Engineer: The target is a glutaredoxin domain-containing protein from Saccharomycetaceae. The site spans its C-terminal helices and a neighbouring strand.

Target: MVSQETINHVKDLINEKDVFVASKSYCPYSKAALNTLFTELNVPTSKALVLQVNQLPEGSDIQDALLELTGQRTVPNIYIKGKHIGGNDDLQILKQSGKLEKLLEGILE

Starting antibody Fv: VH: EVQLQQSGPELVKPGASVKMSCKASGYTFTKYYMHWVKQKPGQGLEWIGFITPKFNLIKYNEKFKGKATLTSDKSSSTAYMELSSLTSKDSAVYYCARGEFISDAMDYWGQGTTLTVSS VL: DVLMTQTPLSLPVSLGDQASISCRSSQSVLLNNYENFLEWYLQKPGQSPKLLIYKASERASGVPDRFSGSGSGTDFTLKISRVEAEDLGVYYCFQSLYVPFTFGGGTKLEIK

Modelled complex:
Amino acid sequence: MVSQETINHVKDLINEKDVFVASKSYCPYSKAALNTLFTELNVPTSKALVLQVNQLPEGSDIQDALLELTGQRTVPNIYIKGKHIGGNDDLQILKQSGKLEKLLEGILE
Amino acid sequence: EVQLQQSGPELVKPGASVKMSCKASGYTFTKYYMHWVKQKPGQGLEWIGFITPKFNLIKYNEKFKGKATLTSDKSSSTAYMELSSLTSKDSAVYYCARGEFISDAMDYWGQGTTLTVSS
Amino acid sequence: DVLMTQTPLSLPVSLGDQASISCRSSQSVLLNNYENFLEWYLQKPGQSPKLLIYKASERASGVPDRFSGSGSGTDFTLKISRVEAEDLGVYYCFQSLYVPFTFGGGTKLEIK
Repeated sequence: MVSQETINHVKDLINEKDVFVASKSYCPYSKAALNTLFTELNVPTSKALVLQVNQLPEGSDIQDALLELTGQRTVPNIYIKGKHIGGNDDLQILKQSGKLEKLLEGILE
Repeated sequence: EVQLQQSGPELVKPGASVKMSCKASGYTFTKYYMHWVKQKPGQGLEWIGFITPKFNLIKYNEKFKGKATLTSDKSSSTAYMELSSLTSKDSAVYYCARGEFISDAMDYWGQGTTLTVSS
Repeated sequence: DVLMTQTPLSLPVSLGDQASISCRSSQSVLLNNYENFLEWYLQKPGQSPKLLIYKASERASGVPDRFSGSGSGTDFTLKISRVEAEDLGVYYCFQSLYVPFTFGGGTKLEIK
């Protein structure tokens, strides 16, 4: 069971920047999500926190906290403006429906 | 107050094109979608597409690709829909509706433009 | 395309009755616990449609609290606790997640 202290820490990370992504550096779905956000839509890196959880000693604890918060342990695990978006499939659905650009309004400026 | 003022009724012959307008006021035009919706007399609602004026992103219902063309003019806060190669099947009321920021709910609707296509 | 199936097609009521309208989508309109992209609209005779409910359960501004929306994923319900004459018209559900966005076929609320 993940500690409340870890959960609170992850909540702080989620809200530190406008965009939060828990990612694994080798995961093709994580790579696709990051490409959409940072290459295709040009989200500034200064407005995002990307955690490569496979490269962090506390990475598994972070994923456990995200599971408790959202029901999702898998990567990519994406928040925008404090709202849980989900994984890459969810991000692409928002993009295809035009909602992603709207949700990112103010961030891209 | 948010208002969407649509252009007046159109009576046209088959084969013609028509371009109808939707003038927005009372809000920042570029911060919302503009949707277009068709309603044939006595029938239900059918989504045509939307335009996002800020990003020039346009999405069509595939059924209306080639029939409808959506544009907007940011300087006049006006959205447009052009319908081409008109037939009697295009006779309907056409609504514009503002798409709410994140939810995309159509929270304000124009009064509708009635199009009648007759020989 | 996401098929939106409304039942009933016609709902005759007496004023003051409770009314319940169902909407079922052919695939989930809940984006991974983010929110349901499901709205309800009322079109009164001779008028433009008017937004009643968004996100499945949130009342739009100015909508009386006798209207409530519920459900998630594929099954949604609109309830009217005490029908008034001004509530008569055609109710449409609408999904706004998958392009093309789609309406249900409508439910006509009318006096029996």

Analyst: All structures here are computed, and each substitution's effect is inferred from a prediction rather than measured. Numbering runs sequentially along each chain.

Engineer: What comes of arginine in place of VH Lys59, in CDR-H2, with leucine in place of VL Phe101, in CDR-L3?

Analyst: Predicted binding is much weaker. Lys59 hydrogen-bonds to the target's Gln96 backbone, and Phe101 rests against its Ser97. The variant cannot be placed reliably, and neither substitution can be blamed alone.

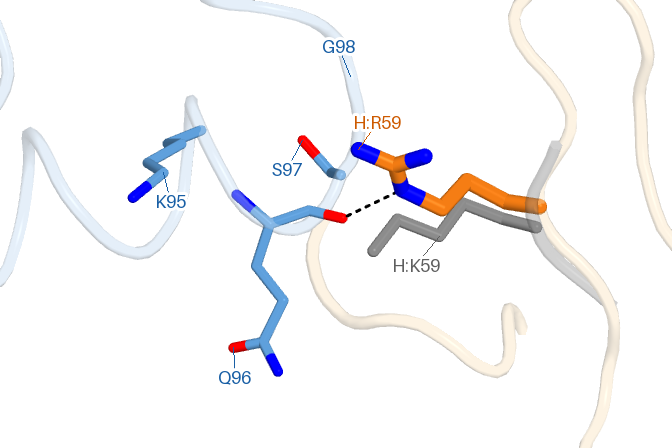
Arginine in place of VH Lys59 near target Gln96 and Ser97, with the old side chain gray, the new orange and target residues blue. These views use one predicted model apiece and draw its polar contacts as dashes; the text follows the consensus of the predictions, so the two can differ.

Engineer: And leucine in place of VL Phe37, in CDR-L1, with valine in place of VL Phe101?

Analyst: A far poorer predicted binder, with no dependable pose. The original rings lie against target Lys99 and Ser97 respectively, and smaller side chains may leave gaps there.

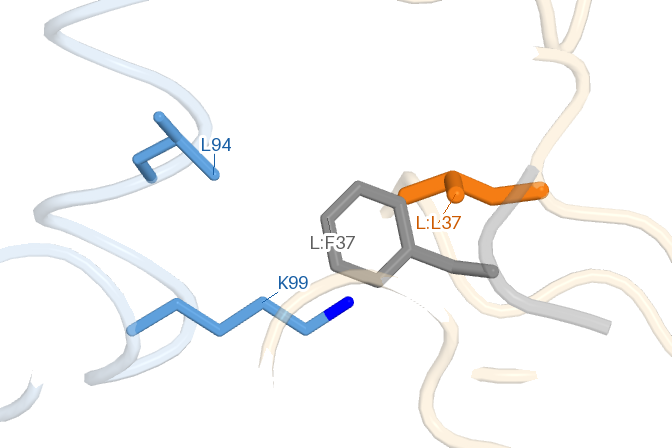
Leucine in place of VL Phe37, near target Leu94 and Lys99.

Engineer: What about asparagine in place of VH Asp104, in CDR-H3, with valine in place of VL Phe37?

Analyst: Much less likely to bind, by the model. Both original residues engage target Lys99, the aspartate through a salt bridge and the ring through packing. Losing charge and cover together may release that lysine, though the new pose is uncertain.

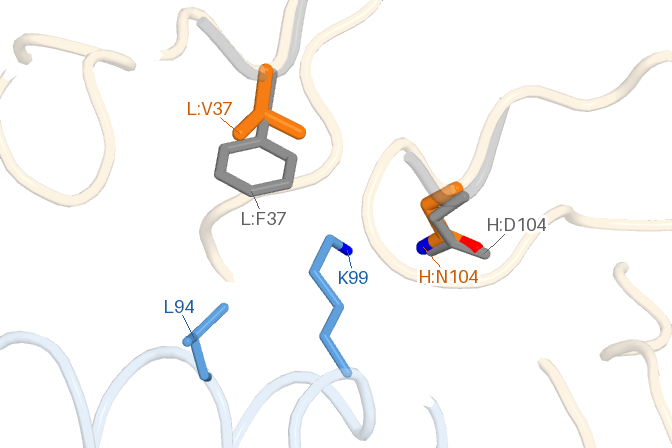
Asparagine in place of VH Asp104 and valine in place of VL Phe37, laid onto the earlier pose beside target Leu94 and Lys99.

Engineer: Aspartate in place of VH Tyr32, in CDR-H1?

Analyst: Predicted binding is stronger, and this becomes the incumbent, the design to beat. Tyrosine only grazes target Lys102, whereas aspartate forms a salt bridge with it. Pairing opposite charges plausibly explains the gain.

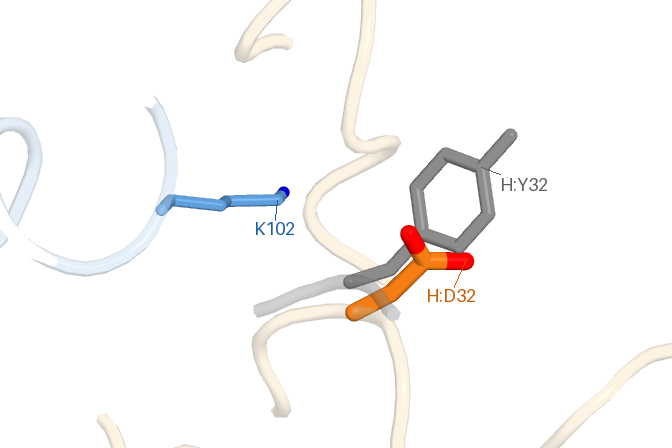
Aspartate in place of VH Tyr32, beside target Lys102.

Engineer: In CDR-L3, how about threonine in place of VL Ser96 and aspartate in place of VL Phe101?

Analyst: This step is predicted to be very harmful. In the incumbent, the serine's backbone hydrogen-bonds to target Lys99 and the ring meets target Ser97. No reliable arrangement emerges for the variant. Burying a charge where the ring sits could be costly, but threonine may contribute.

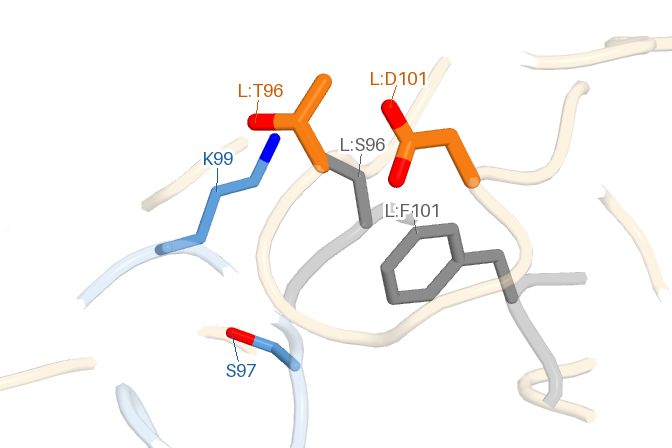
Threonine in place of VL Ser96 and aspartate in place of VL Phe101, near target Ser97 and Lys99.

Engineer: Glutamate in place of VL Tyr34, in CDR-L1, with isoleucine in place of VL Ser96?

Analyst: A better predicted binder, so both carry forward. Tyrosine brushes target Lys83 and His84, while glutamate brushes only His84. Isoleucine keeps the bond to target Lys99, which uses the binder's backbone. These contacts don't explain the gain.

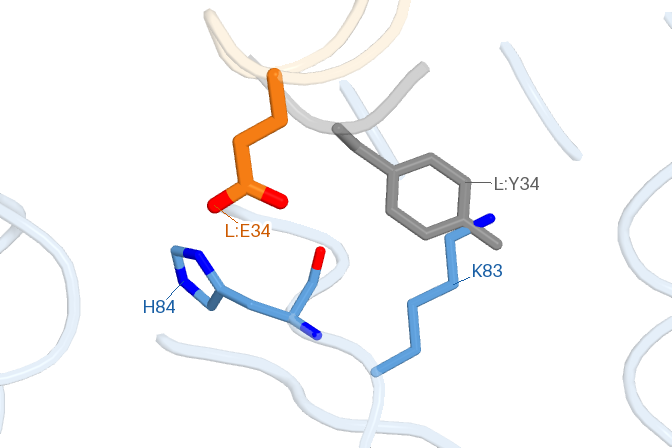
Glutamate in place of VL Tyr34, near target Lys83 and His84.

Engineer: What does serine in place of VH Tyr33, in CDR-H1, do?

Analyst: It is predicted to be helpful and joins the incumbent. Tyrosine hydrogen-bonds to the target's Gly98 backbone and leans on its Lys102, which serine scarcely reaches. Lost contacts hardly explain an improvement, though less bulk may let neighbouring loops settle.

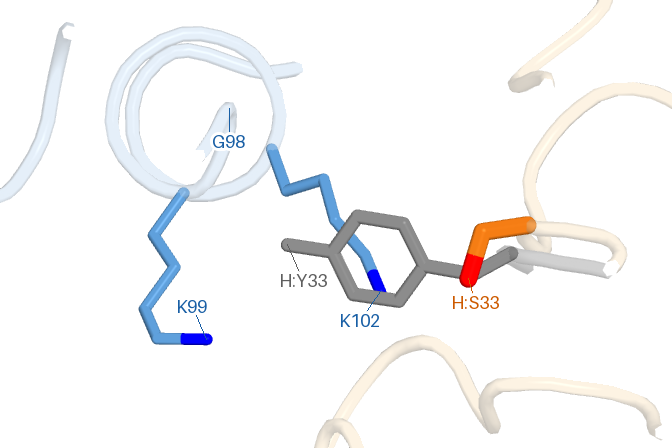
Serine in place of VH Tyr33, near target Gly98, Lys99 and Lys102.

Engineer: Tyrosine in place of VH Leu57, in CDR-H2, with threonine in place of VH Phe101, in CDR-H3?

Analyst: Predicted binding is far weaker. Leucine covers target Gly98 and Glu101; tyrosine keeps Gly98 and hydrogen-bonds to the target's Lys95 backbone. Threonine gives up nearly all the ring's packing against target Lys102 and Glu105, and VH Lys59 loses its bond to target Gln96. The new contacts apparently cannot compensate.

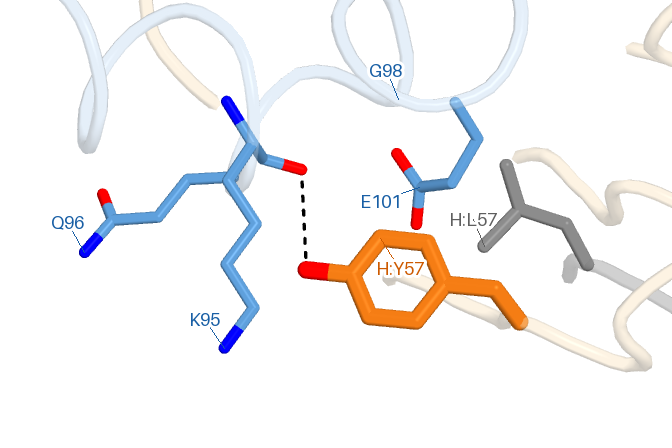
Tyrosine in place of VH Leu57, near target Lys95, Gly98 and Glu101.

Engineer: And lysine in place of VH Phe55, in CDR-H2, with phenylalanine in place of VL Asn32, in CDR-L1?

Analyst: The model makes this far less likely to bind. Phe55 lies across target Glu101, Lys102 and Glu105, while lysine merely skims target Glu109. Asn32 hydrogen-bonds with target His84, Ile85 and Asp90. Phenylalanine, lacking a polar side chain, just rests against target Thr70 and His84. Either loss could matter.

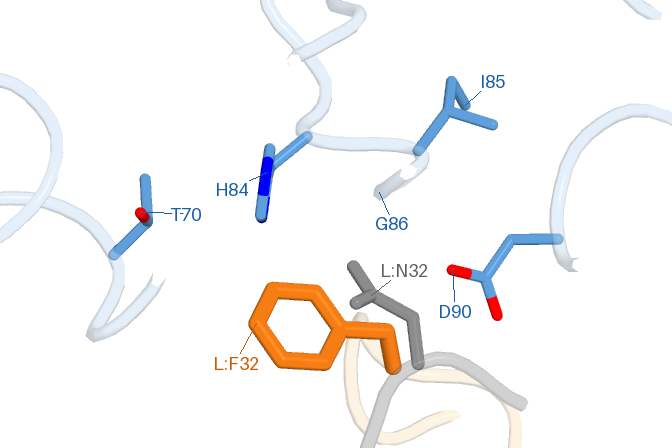
Phenylalanine in place of VL Asn32, near target Thr70, His84, Ile85 and Asp90.

Engineer: Isoleucine in place of VH Lys54, in CDR-H2?

Analyst: It is predicted to be harmless but no help, so the incumbent stays. The salt bridge to target Glu105 disappears with nothing lasting to replace it, suggesting that this pairing is dispensable.

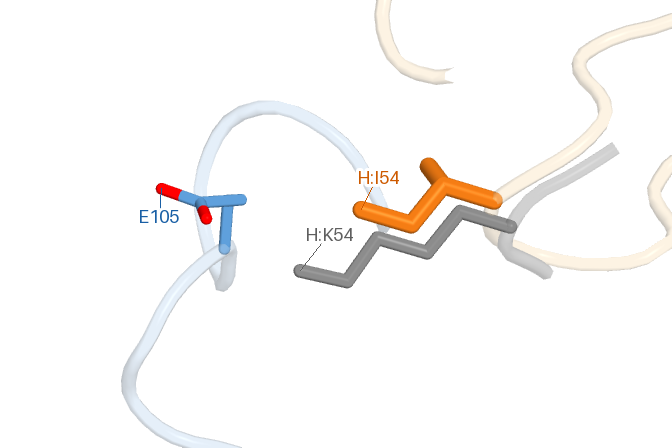
Isoleucine in place of VH Lys54, near target Glu105.

Engineer: How does glycine in place of VH Leu57 fare?

Analyst: Predicted binding is weaker. With no side chain, glycine loses leucine's contact with target Gly98 and Glu101. That packing probably matters, and glycine may also loosen the loop.

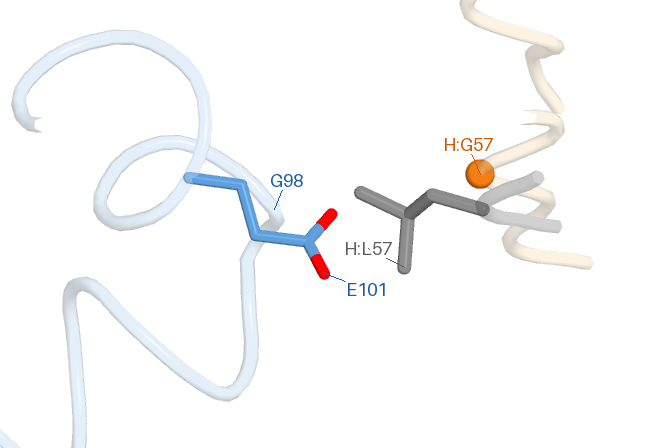
Glycine in place of VH Leu57, near target Gly98 and Glu101.

Engineer: Methionine in place of VH Phe101, with leucine in place of VL Phe101?

Analyst: That gives a poorer predicted binder. Methionine keeps contact with target Glu105 but loses Lys102. Leucine no longer holds target Ser97, nor does VH Phe50. Both replacements are hydrophobic, so a ring's broad face may matter at one or both positions.

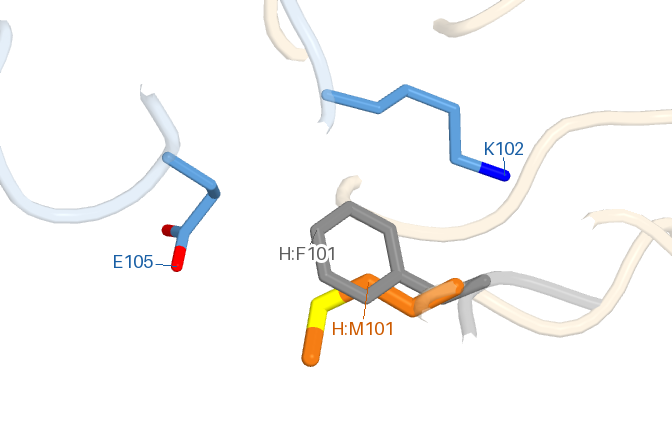
Methionine in place of VH Phe101, near target Lys102 and Glu105.

Engineer: What about tyrosine in place of VH Phe101, with aspartate in place of VL Phe37?

Analyst: The pair is predicted to be very harmful. Yet tyrosine retains the packing against target Lys102 and Glu105 and adds hydrogen bonds, while aspartate trades packing for a salt bridge with target Lys99. Stripping water from these polar groups may cost more than their bonds repay, though the step isolates neither.

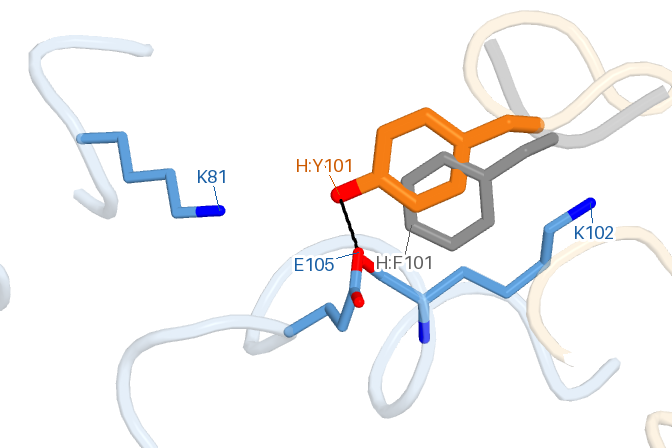
Tyrosine in place of VH Phe101, near target Lys81, Lys102 and Glu105.

Engineer: Tyrosine in place of VL Phe37?

Analyst: Predicted binding is about the same, and phenylalanine stays. Either ring lies against target Lys99, so the hydroxyl seems to add little.

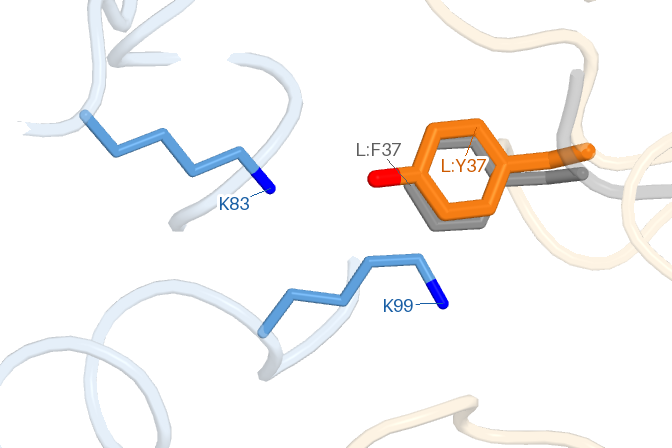
Tyrosine in place of VL Phe37, near target Lys83 and Lys99.

Engineer: Isoleucine in place of VH Leu57, with serine back in place of VL Ile96?

Analyst: More likely to bind, by the model, and both are kept. Ile57 still covers target Gly98 and Glu101, and Ser96 retains the backbone bond to target Lys99. Elsewhere, VH Phe101 and Ile102 gain backbone hydrogen bonds to target Lys102 and Lys99 respectively, while VH Phe50 leaves target Ser97. CDR-H3 may be seating better, through either substitution or both.

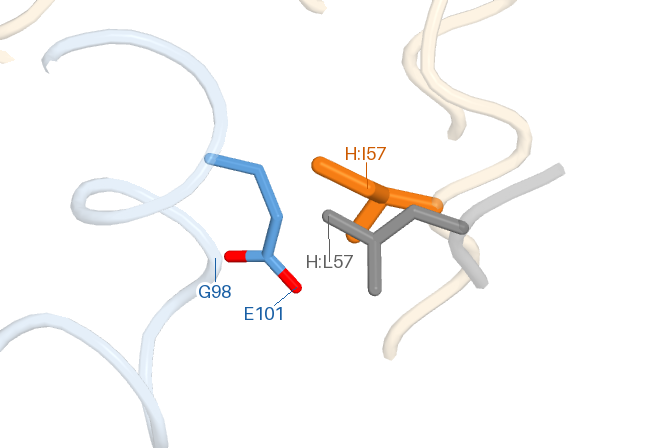
Isoleucine in place of VH Leu57, near target Gly98 and Glu101.

Engineer: Which design is best overall?

Analyst: This incumbent, a far better predicted binder than the start: VH: EVQLQQSGPELVKPGASVKMSCKASGYTFTKDSMHWVKQKPGQGLEWIGFITPKFNIIKYNEKFKGKATLTSDKSSSTAYMELSSLTSKDSAVYYCARGEFISDAMDYWGQGTTLTVSS VL: DVLMTQTPLSLPVSLGDQASISCRSSQSVLLNNEENFLEWYLQKPGQSPKLLIYKASERASGVPDRFSGSGSGTDFTLKISRVEAEDLGVYYCFQSLYVPFTFGGGTKLEIK

It carries VH Asp32, Ser33 and Ile57, and VL Glu34. Its interface is confidently modelled, although Asp32's salt bridge no longer appears and target Lys102 pairs with VH Asp104.

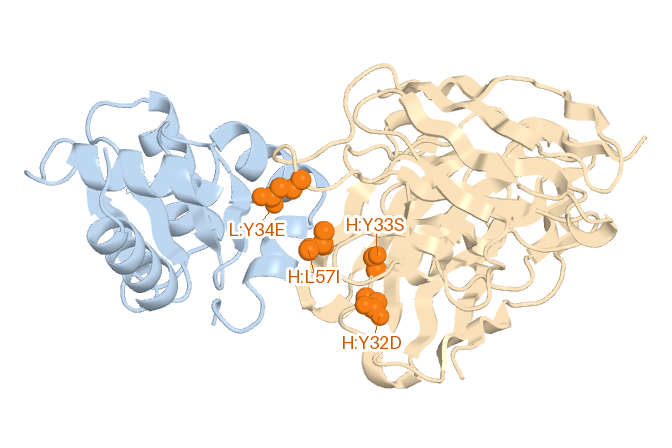
The whole final complex, with the target pale blue, the binder pale orange and side chains that differ from the start as orange spheres.

Engineer: So what does this target want from a binder?

Analyst: The predictions favor surrounding the target's Lys99 and Lys102 with an acid at VH 104, backbone hydrogen bonds, and aromatic rings: phenylalanine at VH 101 and phenylalanine or tyrosine at VL 37. Around that centre, they favor phenylalanine at VL 101 against target Ser97 and at VH 55 along the helix, a branched hydrophobic residue at VH 57, and asparagine at VL 32 to bond with the strand. CDR-H1 does better with aspartate at VH 32 and a small serine at VH 33, while VH 54 can spare its charge.

They argue against glycine at VH 57 and against trading those interface phenylalanines for smaller or charged residues, even when a salt bridge results. The evidence against such trades, and for VH Asp104 and VL Asn32, comes from paired substitutions, so each position's share remains uncertain.